Client: The target is an ATP-binding cassette domain-containing protein from Halapricum, and the sequence may be one domain of it.
Target sequence: MAEFGAEDLTKSYADVRALDGVSVSLATGEVHCLAGPNGSGKSTLFRILLGLTRPDSGTVTRPARSLVGAGFQEPAFYDSLTVAENVDTFGRLSGTPGEAWVDRVVDVFELEQMWTRRAGDLSGGFAKQLDLALALLKRPTYVLLDEPLADLDDVSTGSLLGFLDDYAESGNAVVLSSHRIEEIGPVVDRLTVMRDGTVRRRVRDTSENESIAEIYRDAVERD
Starting binder: MKKKISKNVKFIIKMLIEYVEQQKKEKKIKSKKAKEILKMLRKMEDVSPDTDNEVKKMKKLLIELADYIEEKNLDNDDKLQRLMFKLMVVIDRN

The two are predicted to dock like this:
Amino acid sequence: MAEFGAEDLTKSYADVRALDGVSVSLATGEVHCLAGPNGSGKSTLFRILLGLTRPDSGTVTRPARSLVGAGFQEPAFYDSLTVAENVDTFGRLSGTPGEAWVDRVVDVFELEQMWTRRAGDLSGGFAKQLDLALALLKRPTYVLLDEPLADLDDVSTGSLLGFLDDYAESGNAVVLSSHRIEEIGPVVDRLTVMRDGTVRRRVRDTSENESIAEIYRDAVERD
Amino acid sequence: MKKKISKNVKFIIKMLIEYVEQQKKEKKIKSKKAKEILKMLRKMEDVSPDTDNEVKKMKKLLIELADYIEEKNLDNDDKLQRLMFKLMVVIDRN
């Protein structure tokens, strides 16, 4: 039974149909990639799943929001606070499972390098790392990450993907969007390809069947 | 229900107010849109989510705010959306 998902979602903004009959199921224990070009509806789908936007029609099944973490396409934190202050503030607001977990998150995202820097002064990959850390502070059962690899170098990308793979194996759901399909292939368990507000391809188990990059290219570029 | 929940809700609402005020000052949100958002946020600030009825009122106001943000094409402001999501999380913990 899916505790987090949507059925037959539609959503329009003036003349543009952003979602046209989209169904999705988010499962614990796996890394699920939502792939597609800009304008395919991925961000609209994330906002609807997070409860930030209502669909025009269709249904959404959500767990308690306390179980859900979100990482946004543009890094989002409180600019006037330091990195340390952002971690402390958002950790207190959302709750954390304790100091050991916060230390783990701080270590994974290398936040000590920038601990006393003002968050608004961060650039590129450092800003992204803070945003991702904030999404994980409460150790959410479901984490939804919009383009989490953007602005990360190869070392940081590898570290993040390894962490997300382990996080999913621990019984959590990792849902991410990405256009860097070849890099994420080794950790992706499930692929949903979107284009023009519809789902064009679904792969439930990527371990044995096809190159994820080739599946993506066929679903997006051929149709 | 708990003073901690009400305290956390008020804190996030103040963060939202500060963010929107700054965006208005920097002209990143049109003044009319910012004033309407601030009006909604101040209405929410006056609600104490200590009872089930007050929690329901807060949730309705939150939905109205989210709808306004979307209608006015402000839902691509990820900092605004992050704070909105945090508010939803804290309110839903009841």
């Amino acid at each position: 039974m899916a505790e987090f998902g949507a059925e037959d979602l539609t959503k329009s903004y003036a003349d543009v149909r952003a979602l046209d009959g989209v169904s999705v199921s988010l499962a614990t224990g796996e890394v699920h990639c939502l792939a597609g070009p800009n304008g395919s509806g991925k961000s609209t789908l994330f906002r609807i799943l997070l409860g930030l936007t209502r669909p025009d029609s269709g249904t959404v099944t959500r767990p308690a929001r306390s179980l859900v973490g979100a990482g946004f396409q543009e890094p989002a934190f409180y600019d006037s606070l330091t990195v340390a202050e952002n971690v402390d503030t958002f950790g207190r607001l959302s709750g954390t499972p304790g100091e050991a977990w916060v230390d783990r998150v701080v270590d994974v995202f290398e936040l000590e390098q920038m601990w006393t820097r003002r968050a608004g002064d961060l650039s590129g990959g450092f800003a992204k790392q803070l945003d991702l850390a904030l999404a994980l502070l409460k150790r959410p059962t479901y984490v939804l990450l919009d383009e989490p690899l953007a602005d990360l170098d190869d070392v940081s990308t590898g570290s993040l993907l390894g962490f997300l793979d382990d996080y999913a194996e621990s019984g959590n759901a990792v849902v991410l969007s990405s256009h860097r399909i070849e890099e994420i292939g080794p950790v992706v368990d499930r692929l949903t390809v979107m284009r023009d507000g519809t789902v064009r391809r679904r792969v439930r188990d990527t371990s044995e069947n096809e190159s994820i990059a080739e599946i993506y290219r066929d679903a997006v570029e051929r149709d | 229900m708990k003073k901690k929940i009400s305290k956390n809700v008020k804190f996030i609402i103040k963060m939202l107010i500060e963010y929107v005020e700054q965006q208005k000052k920097e002209k990143k949100i049109k003044s009319k849109k910012a004033k309407e958002i601030l009006k909604m946020l101040r209405k929410m600030e006056d609600v104490s989510p200590d009872t089930d009825n007050e929690v329901k009122k807060m949730k309705k106001l939150l939905i109205e705010l989210a709808d306004y943000i979307e209608e006015k094409n402000l839902d691509n402001d990820d900092k605004l959306q992050r704070l909105m999501f945090k508010l939803m999380v804290v309110i839903d913990r009841n």
Structures and effects alike are computed predictions from models, and no experiment has tested any of them. Take first the mutant that pairs E70W, in the binder's helix 3, with D78N, in helix 4. Claim: it and the starting design bind the target about equally. True or false?

Consultant: False; the E70W and D78N mutant is predicted to bind worse, so the starting design remains the best design so far. There, binder E70 forms a salt bridge with target K11 and rests against T53, while binder D78 touches F72 and E74 and hydrogen-bonds to the backbone of Q73 and E74. The mutant gets no dependable placement on the target, so its contacts can't be read. Tryptophan has no charge to offer K11, which may be part of the loss, but the two mutations aren't separated.

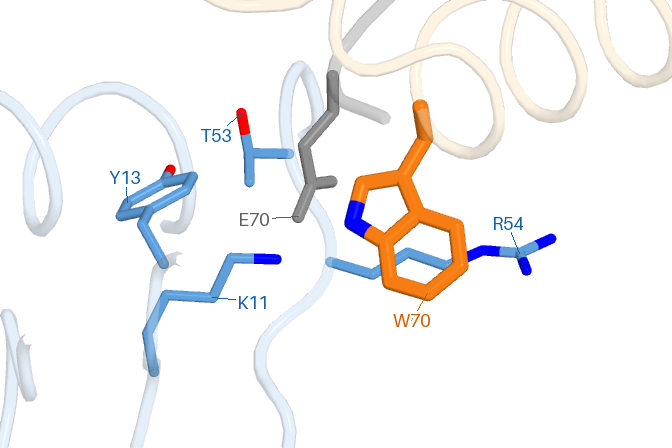
Close-up of E70W, with the old side chain in gray, the new one in orange and target residues K11, Y13, T53 and R54 in blue. Each close-up shows one of several predicted models, with close polar atoms joined by dashes; the text counts only contacts that most of the models share.

Client: Next, M15V in helix 1 with M88K in helix 4. Briefly: M15V plus M88K and binding?

Consultant: Impairs it, by a wide margin in the prediction. The best design so far is unchanged. Its M15 lies against target Y78, and its M88 against G51, L52 and R65. The modelled mutant has no trustworthy position from which to read new contacts. A plausible reason is that K88 brings a positive charge towards R65, which is also positive. This pair alone can't say how much M15V matters.

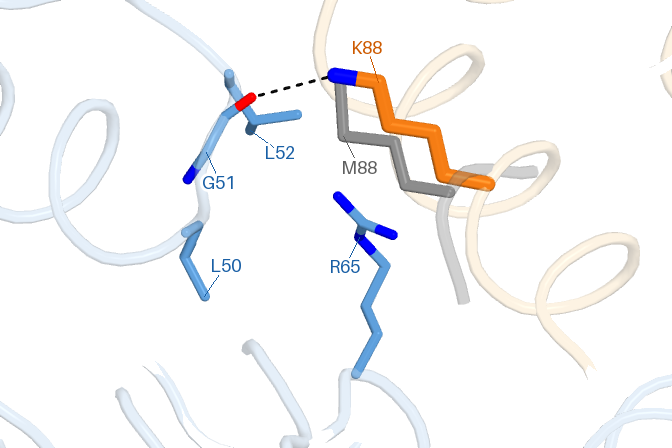
Close-up of M88K, with target residues L50, G51, L52 and R65.

Client: Now K79A and F85T, both in helix 4. Choose one label for the pair: beneficial, detrimental, or neutral.

Consultant: Detrimental, and strongly so by prediction; the best design so far stands. In it, binder K79 touches target A76 and forms a salt bridge with D79, while F85 fills a largely nonpolar patch made by L50, L52, V68 and A70, beside R65. No reliable pose comes out for the mutant. Threonine is much smaller than phenylalanine and partly polar, so it probably fills that patch poorly, though K79A could contribute too.

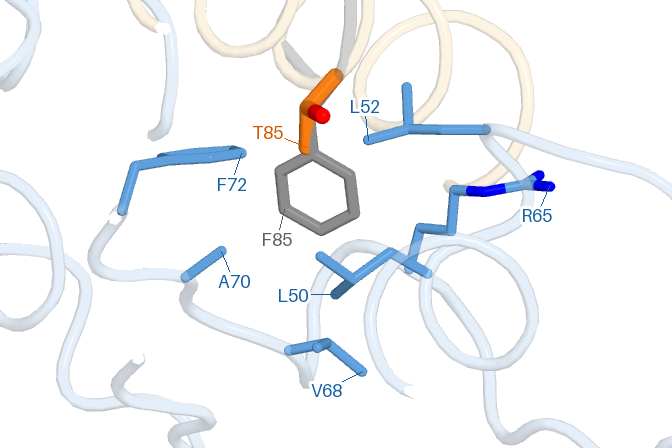
Close-up of F85T, the mutant laid onto the earlier design's pose, with target residues L50, L52, R65, V68, A70 and F72.

Client: Q81E and F85M, again in helix 4. Tighter or looser binding after these two?

Consultant: Looser, and by a large amount in the prediction, so this mutant isn't carried forward. Q81 starts out against target L52, next to the patch that F85 occupies. The mutant's pose is too uncertain to show what replaces those contacts. Methionine is nonpolar but lacks an aromatic ring, and glutamate puts a charge near a leucine. Either could hurt, and the pair doesn't tell us which does.

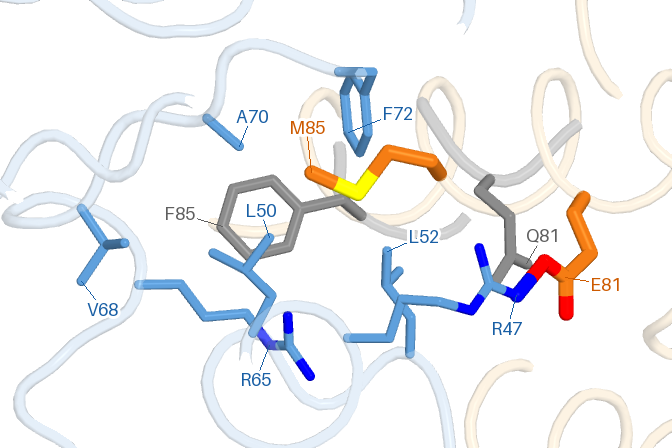
Close-up of F85M and Q81E, with target residues R47, L50, L52, R65, V68, A70 and F72.

Client: N8L in helix 1 with R93L near the end of helix 4. Is this pair expected to increase the affinity of the binder for the target?

Consultant: No; no real change is expected, and the best design so far is kept. N8 touches target L93, and L8 widens that contact to T89 and R92. Binder R93 has only a slight contact with S94, whereas L93 in the binder rests on S66. Elsewhere, F11 loses target L93, and D78 loses F72 and its hydrogen bond to the backbone of Q73. These gains and losses may roughly cancel.

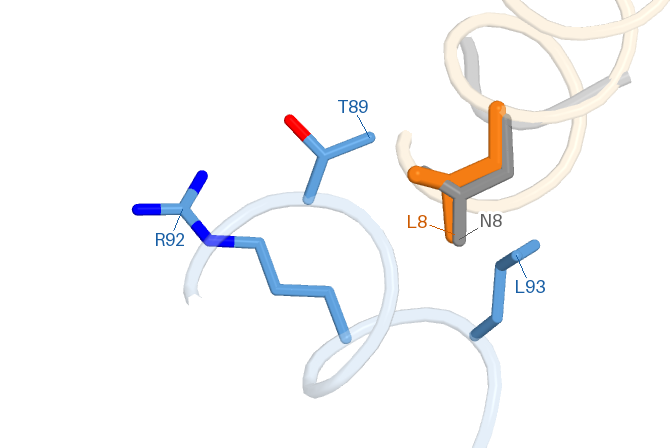
Close-up of N8L, the old binder laid onto the new pose, with target residues T89, R92 and L93.

Client: D78E and L83V, both in helix 4. Is this mutant a weaker or stronger partner for the target?

Consultant: Weaker, it appears, and far weaker in the prediction. The best design so far keeps D78, with its hydrogen bonds to the backbone of Q73 and E74, and L83, which lies against target F90. The mutant can't be placed with any certainty. Valine offers F90 less nonpolar surface than leucine, which may matter, but nothing here separates that from the longer acid at 78.

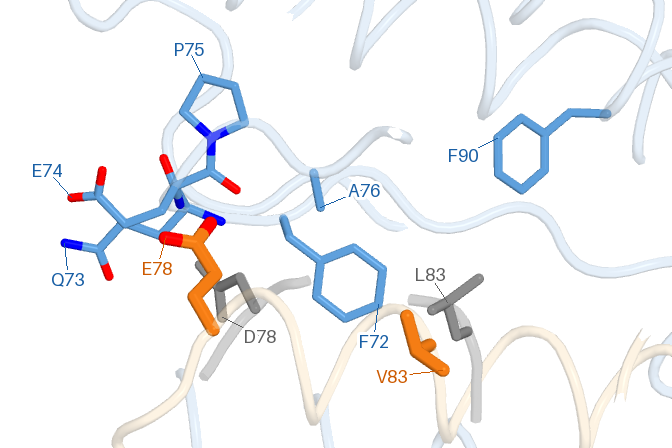
Close-up of D78E and L83V, the mutant laid onto the earlier design's pose, with target residues F72, Q73, E74, P75, A76 and F90.

Client: A single mutation now: M15Q in helix 1. Claim: this mutant and the best design so far bind about equally. True or false?

Consultant: False; M15Q is predicted to bind far worse, and it is set aside. M15 sits against target Y78, and the model finds no settled pose once glutamine replaces it. With only one mutation, the loss belongs to this position. The likely reason is polarity: glutamine is similar in length to methionine but much less at home against an aromatic ring.

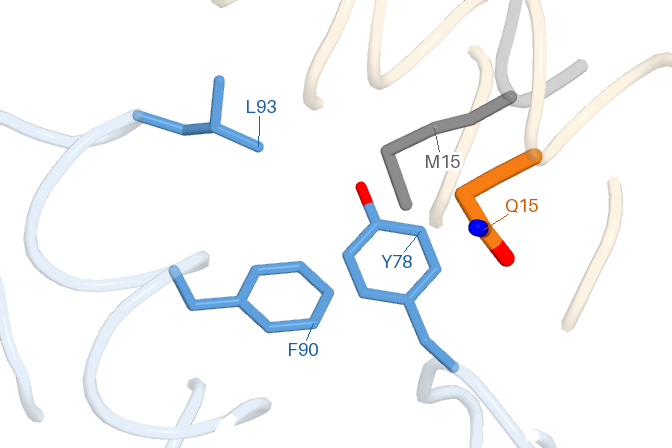
Close-up of M15Q, with target residues Y78, F90 and L93.

Client: K79T in helix 4. Briefly: K79T and binding?

Consultant: Improves it, according to the prediction, and this mutant becomes the best design so far. That is surprising from the contacts alone: the salt bridge to target D79 disappears, and T79 only grazes P75, A76 and F77. The one gain elsewhere is a hydrogen bond from binder R93 to the backbone of S94. The contacts don't really explain the improvement.

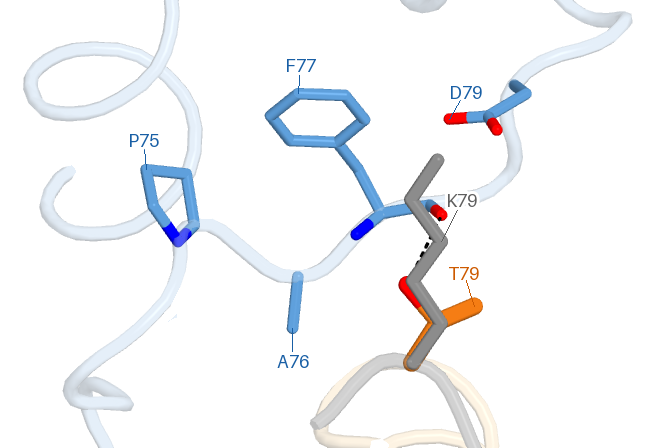
Close-up of K79T, with target residues P75, A76, F77 and D79.

Client: R93Q in helix 4 would remove that new hydrogen bond. Choose one label: beneficial, detrimental, or neutral.

Consultant: Neutral, by prediction, so the best design so far keeps R93. Q93 loses the bond to the backbone of S94 and has only light contact with target S66, L93 and S94. Since binding is expected to hold up anyway, that bond probably adds little.

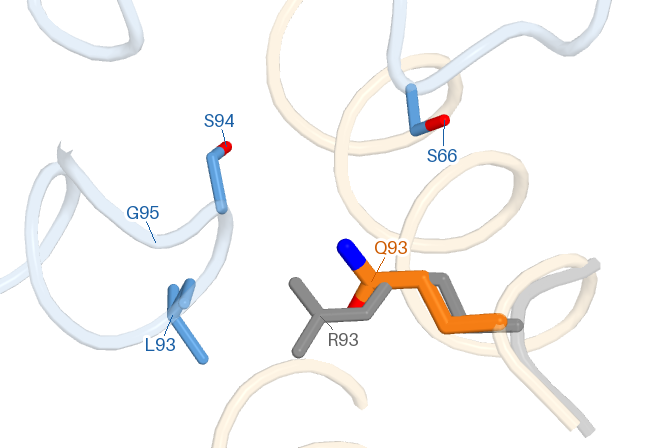
Close-up of R93Q, with target residues S66, L93, S94 and G95.

Client: M88Q in helix 4, on its own. Tighter or looser binding?

Consultant: Looser, in the prediction, and M88 stays. The methionine lies against target G51, L52 and R65. Glutamine exchanges that for hydrogen bonds to R65 and to the backbone of G51. More hydrogen bonds don't mean a better design here; the lost nonpolar contact, notably with L52, probably costs more than they return.

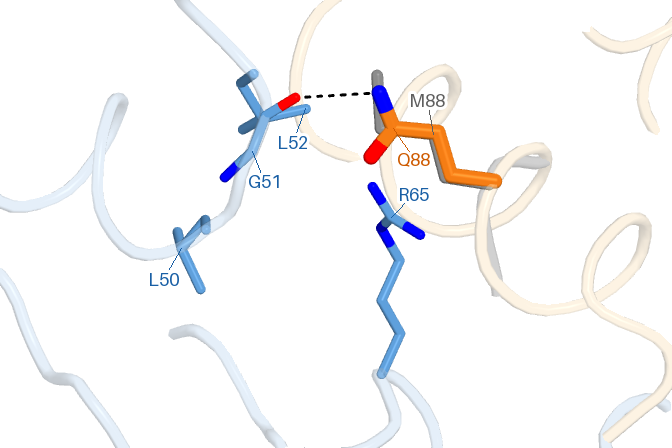
Close-up of M88Q, with target residues L50, G51, L52 and R65.

Client: M15V returns, this time without a partner. Is M15V expected to increase the affinity of the binder for the target?

Consultant: No; no change is expected, and M15 is retained. M15 now touches Y78, T89 and F90 of the target, while V15 keeps only Y78. Small gains elsewhere, such as T79 against F77, may offset this. Valine is smaller but still nonpolar, unlike the glutamine that failed here. The result also suggests that M88K did most of the damage in the earlier pair, although the background has since changed.

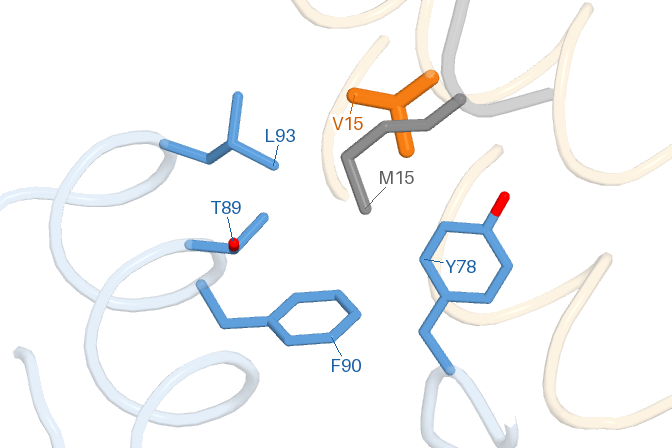
Close-up of M15V, with target residues Y78, T89, F90 and L93.

Client: D75Q, in the loop before helix 4. Is the mutant a weaker or stronger partner for the target?

Consultant: Stronger, it appears from the prediction, and it becomes the best design so far. D75 had a salt bridge with target R47 in the starting design, but in the latest one it only skims Y13, R47 and T53. Q75 rests on R47, and binder E70 gains a hydrogen bond to Y13. Glutamine's longer side chain may simply make better contact than the short acid did.

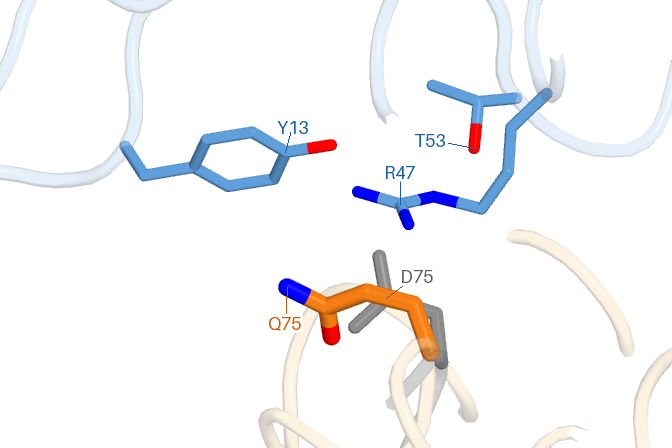
Close-up of D75Q, with target residues Y13, R47 and T53.

Client: F85L in helix 4, a single mutation. Claim: it and the best design so far bind equally well. True or false?

Consultant: False; F85L is predicted to bind worse, so F85 stays. Phenylalanine reaches L50, L52, R65, V68 and A70 of the target, and leucine keeps only L50. Leucine is nonpolar too, so the shortfall is probably one of size.

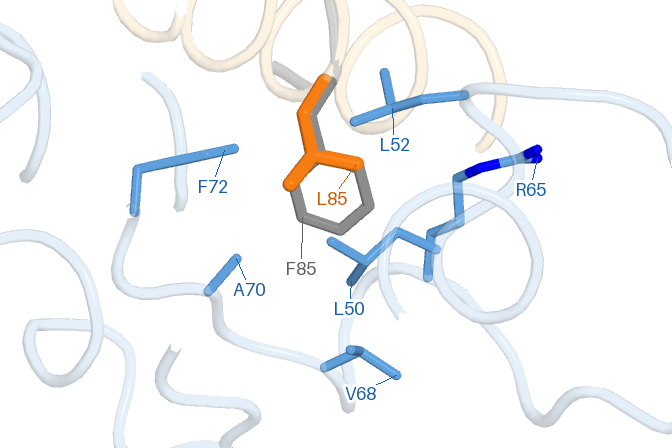
Close-up of F85L, with target residues L50, L52, R65, V68, A70 and F72.

Client: K14Q in helix 1 and D78Y in helix 4. Briefly: this pair and binding?

Consultant: Improves it, in the prediction, and the pair is carried forward as the best design so far. Position 14 has no steady target contact before or after. At 78, the aspartate's hydrogen bonds to the backbone of Q73 and E74 are lost, but tyrosine lies against F72, Q73 and E74. Its large aromatic side chain probably suits F72 better, though K14Q wasn't tested apart from it.

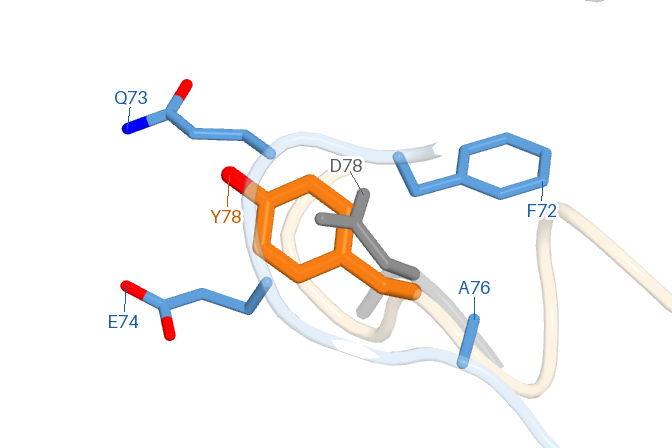
Close-up of D78Y, with target residues F72, Q73, E74 and A76.

Client: E70D in helix 3 with K86L in helix 4. Choose one label: beneficial, detrimental, or neutral.

Consultant: Beneficial, as predicted, and this mutant is the new best design so far. D70 keeps the salt bridge to target K11 and the hydrogen bond to Y13, and adds one to T53. K86 touched F90 and hydrogen-bonded to S94, but sat near K138, another positive charge. L86 instead rests on F90, L93 and S94. Removing that like charge may help, but the two mutations share the credit.

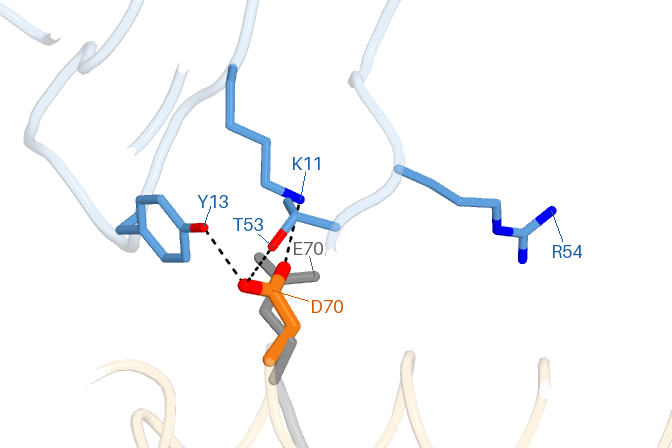
Close-up of E70D, with target residues K11, Y13, T53 and R54.

Client: D70G in helix 3 and R82E in helix 4. Tighter or looser?

Consultant: Looser, and much looser by prediction; the best design so far holds. G70 loses the salt bridge to K11 and both hydrogen bonds. R82 has a salt bridge with target D131 and hydrogen bonds to the backbone of A70, A76 and D131; E82 loses them all and sets a negative charge near D131. That repulsion is a likely cause, but the glycine's share is unknown.

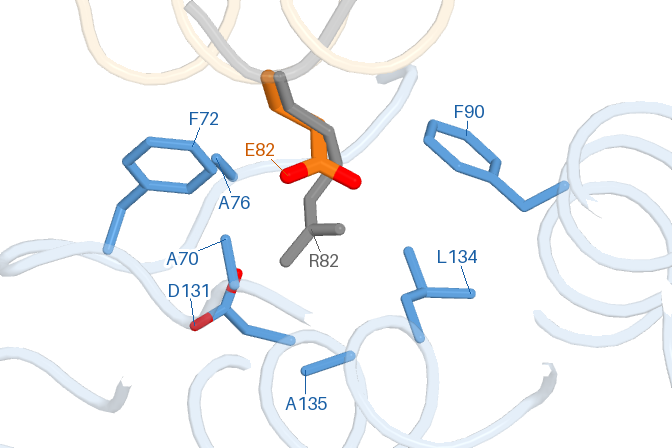
Close-up of R82E, with target residues A70, F72, A76, F90, D131, L134 and A135.

Client: R82H with L86K, both in helix 4. Is this pair expected to increase the affinity?

Consultant: No; a large decrease is expected, and neither mutation is kept. H82 retains a hydrogen bond to the backbone of A76 but loses the salt bridge to D131. K86 touches F90 and no longer L93 or S94. Earlier designs carried lysine at 86, so the histidine probably accounts for much of the loss, though that isn't isolated.

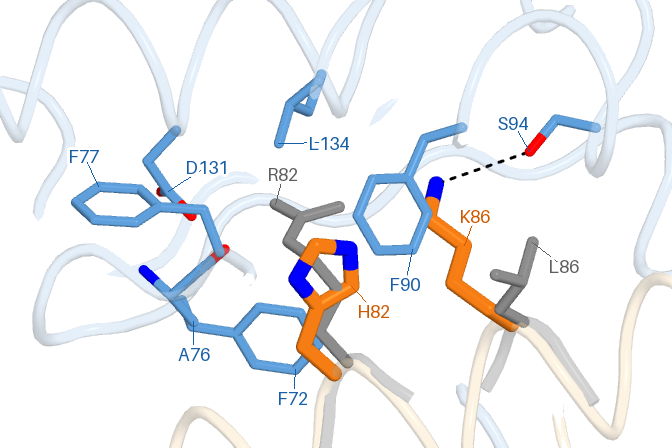
Close-up of R82H and L86K, with target residues F72, A76, F77, F90, S94, D131 and L134.

Client: Which design is the best overall, and what has changed in it?

Consultant: The mutant that added E70D and K86L. It also carries K79T, D75Q, K14Q and D78Y, and is predicted to bind far better than the starting design.
Final binder: MKKKISKNVKFIIQMLIEYVEQQKKEKKIKSKKAKEILKMLRKMEDVSPDTDNEVKKMKKLLIELADYIDEKNLQNDYTLQRLMFLLMVVIDRN

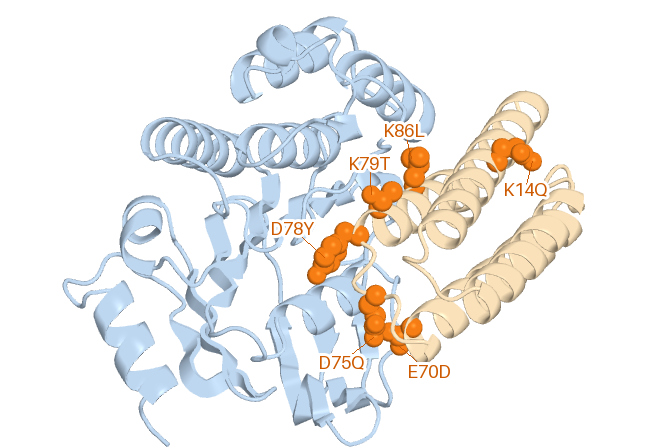
The whole final complex, with the target in pale blue, the binder in pale orange and the side chains that differ from the start as orange spheres.

Client: So what does this target want from a binder?

Consultant: The predictions favor a helix 4 that carries most of the interface. Position 85 wants phenylalanine against L50, L52, V68 and A70: leucine alone is worse, and threonine and methionine fail in pairs. Position 88 wants methionine; glutamine loses alone, and lysine loses in a pair. Position 82 favors arginine facing D131, since glutamate and histidine both fail, though each in company. Position 15, in helix 1, needs a nonpolar side chain: valine serves, glutamine doesn't.

Other preferences are less certain. A short acid at 70 suits K11, tyrosine at 78 suits F72, and leucine at 86 suits F90 and L93, but each arrived with another mutation. Threonine at 79 and glutamine at 75 help on their own, the former for unclear reasons. Position 93 is tolerant. Above all, avoid polar or charged side chains against the nonpolar patches, and avoid an acid facing D131.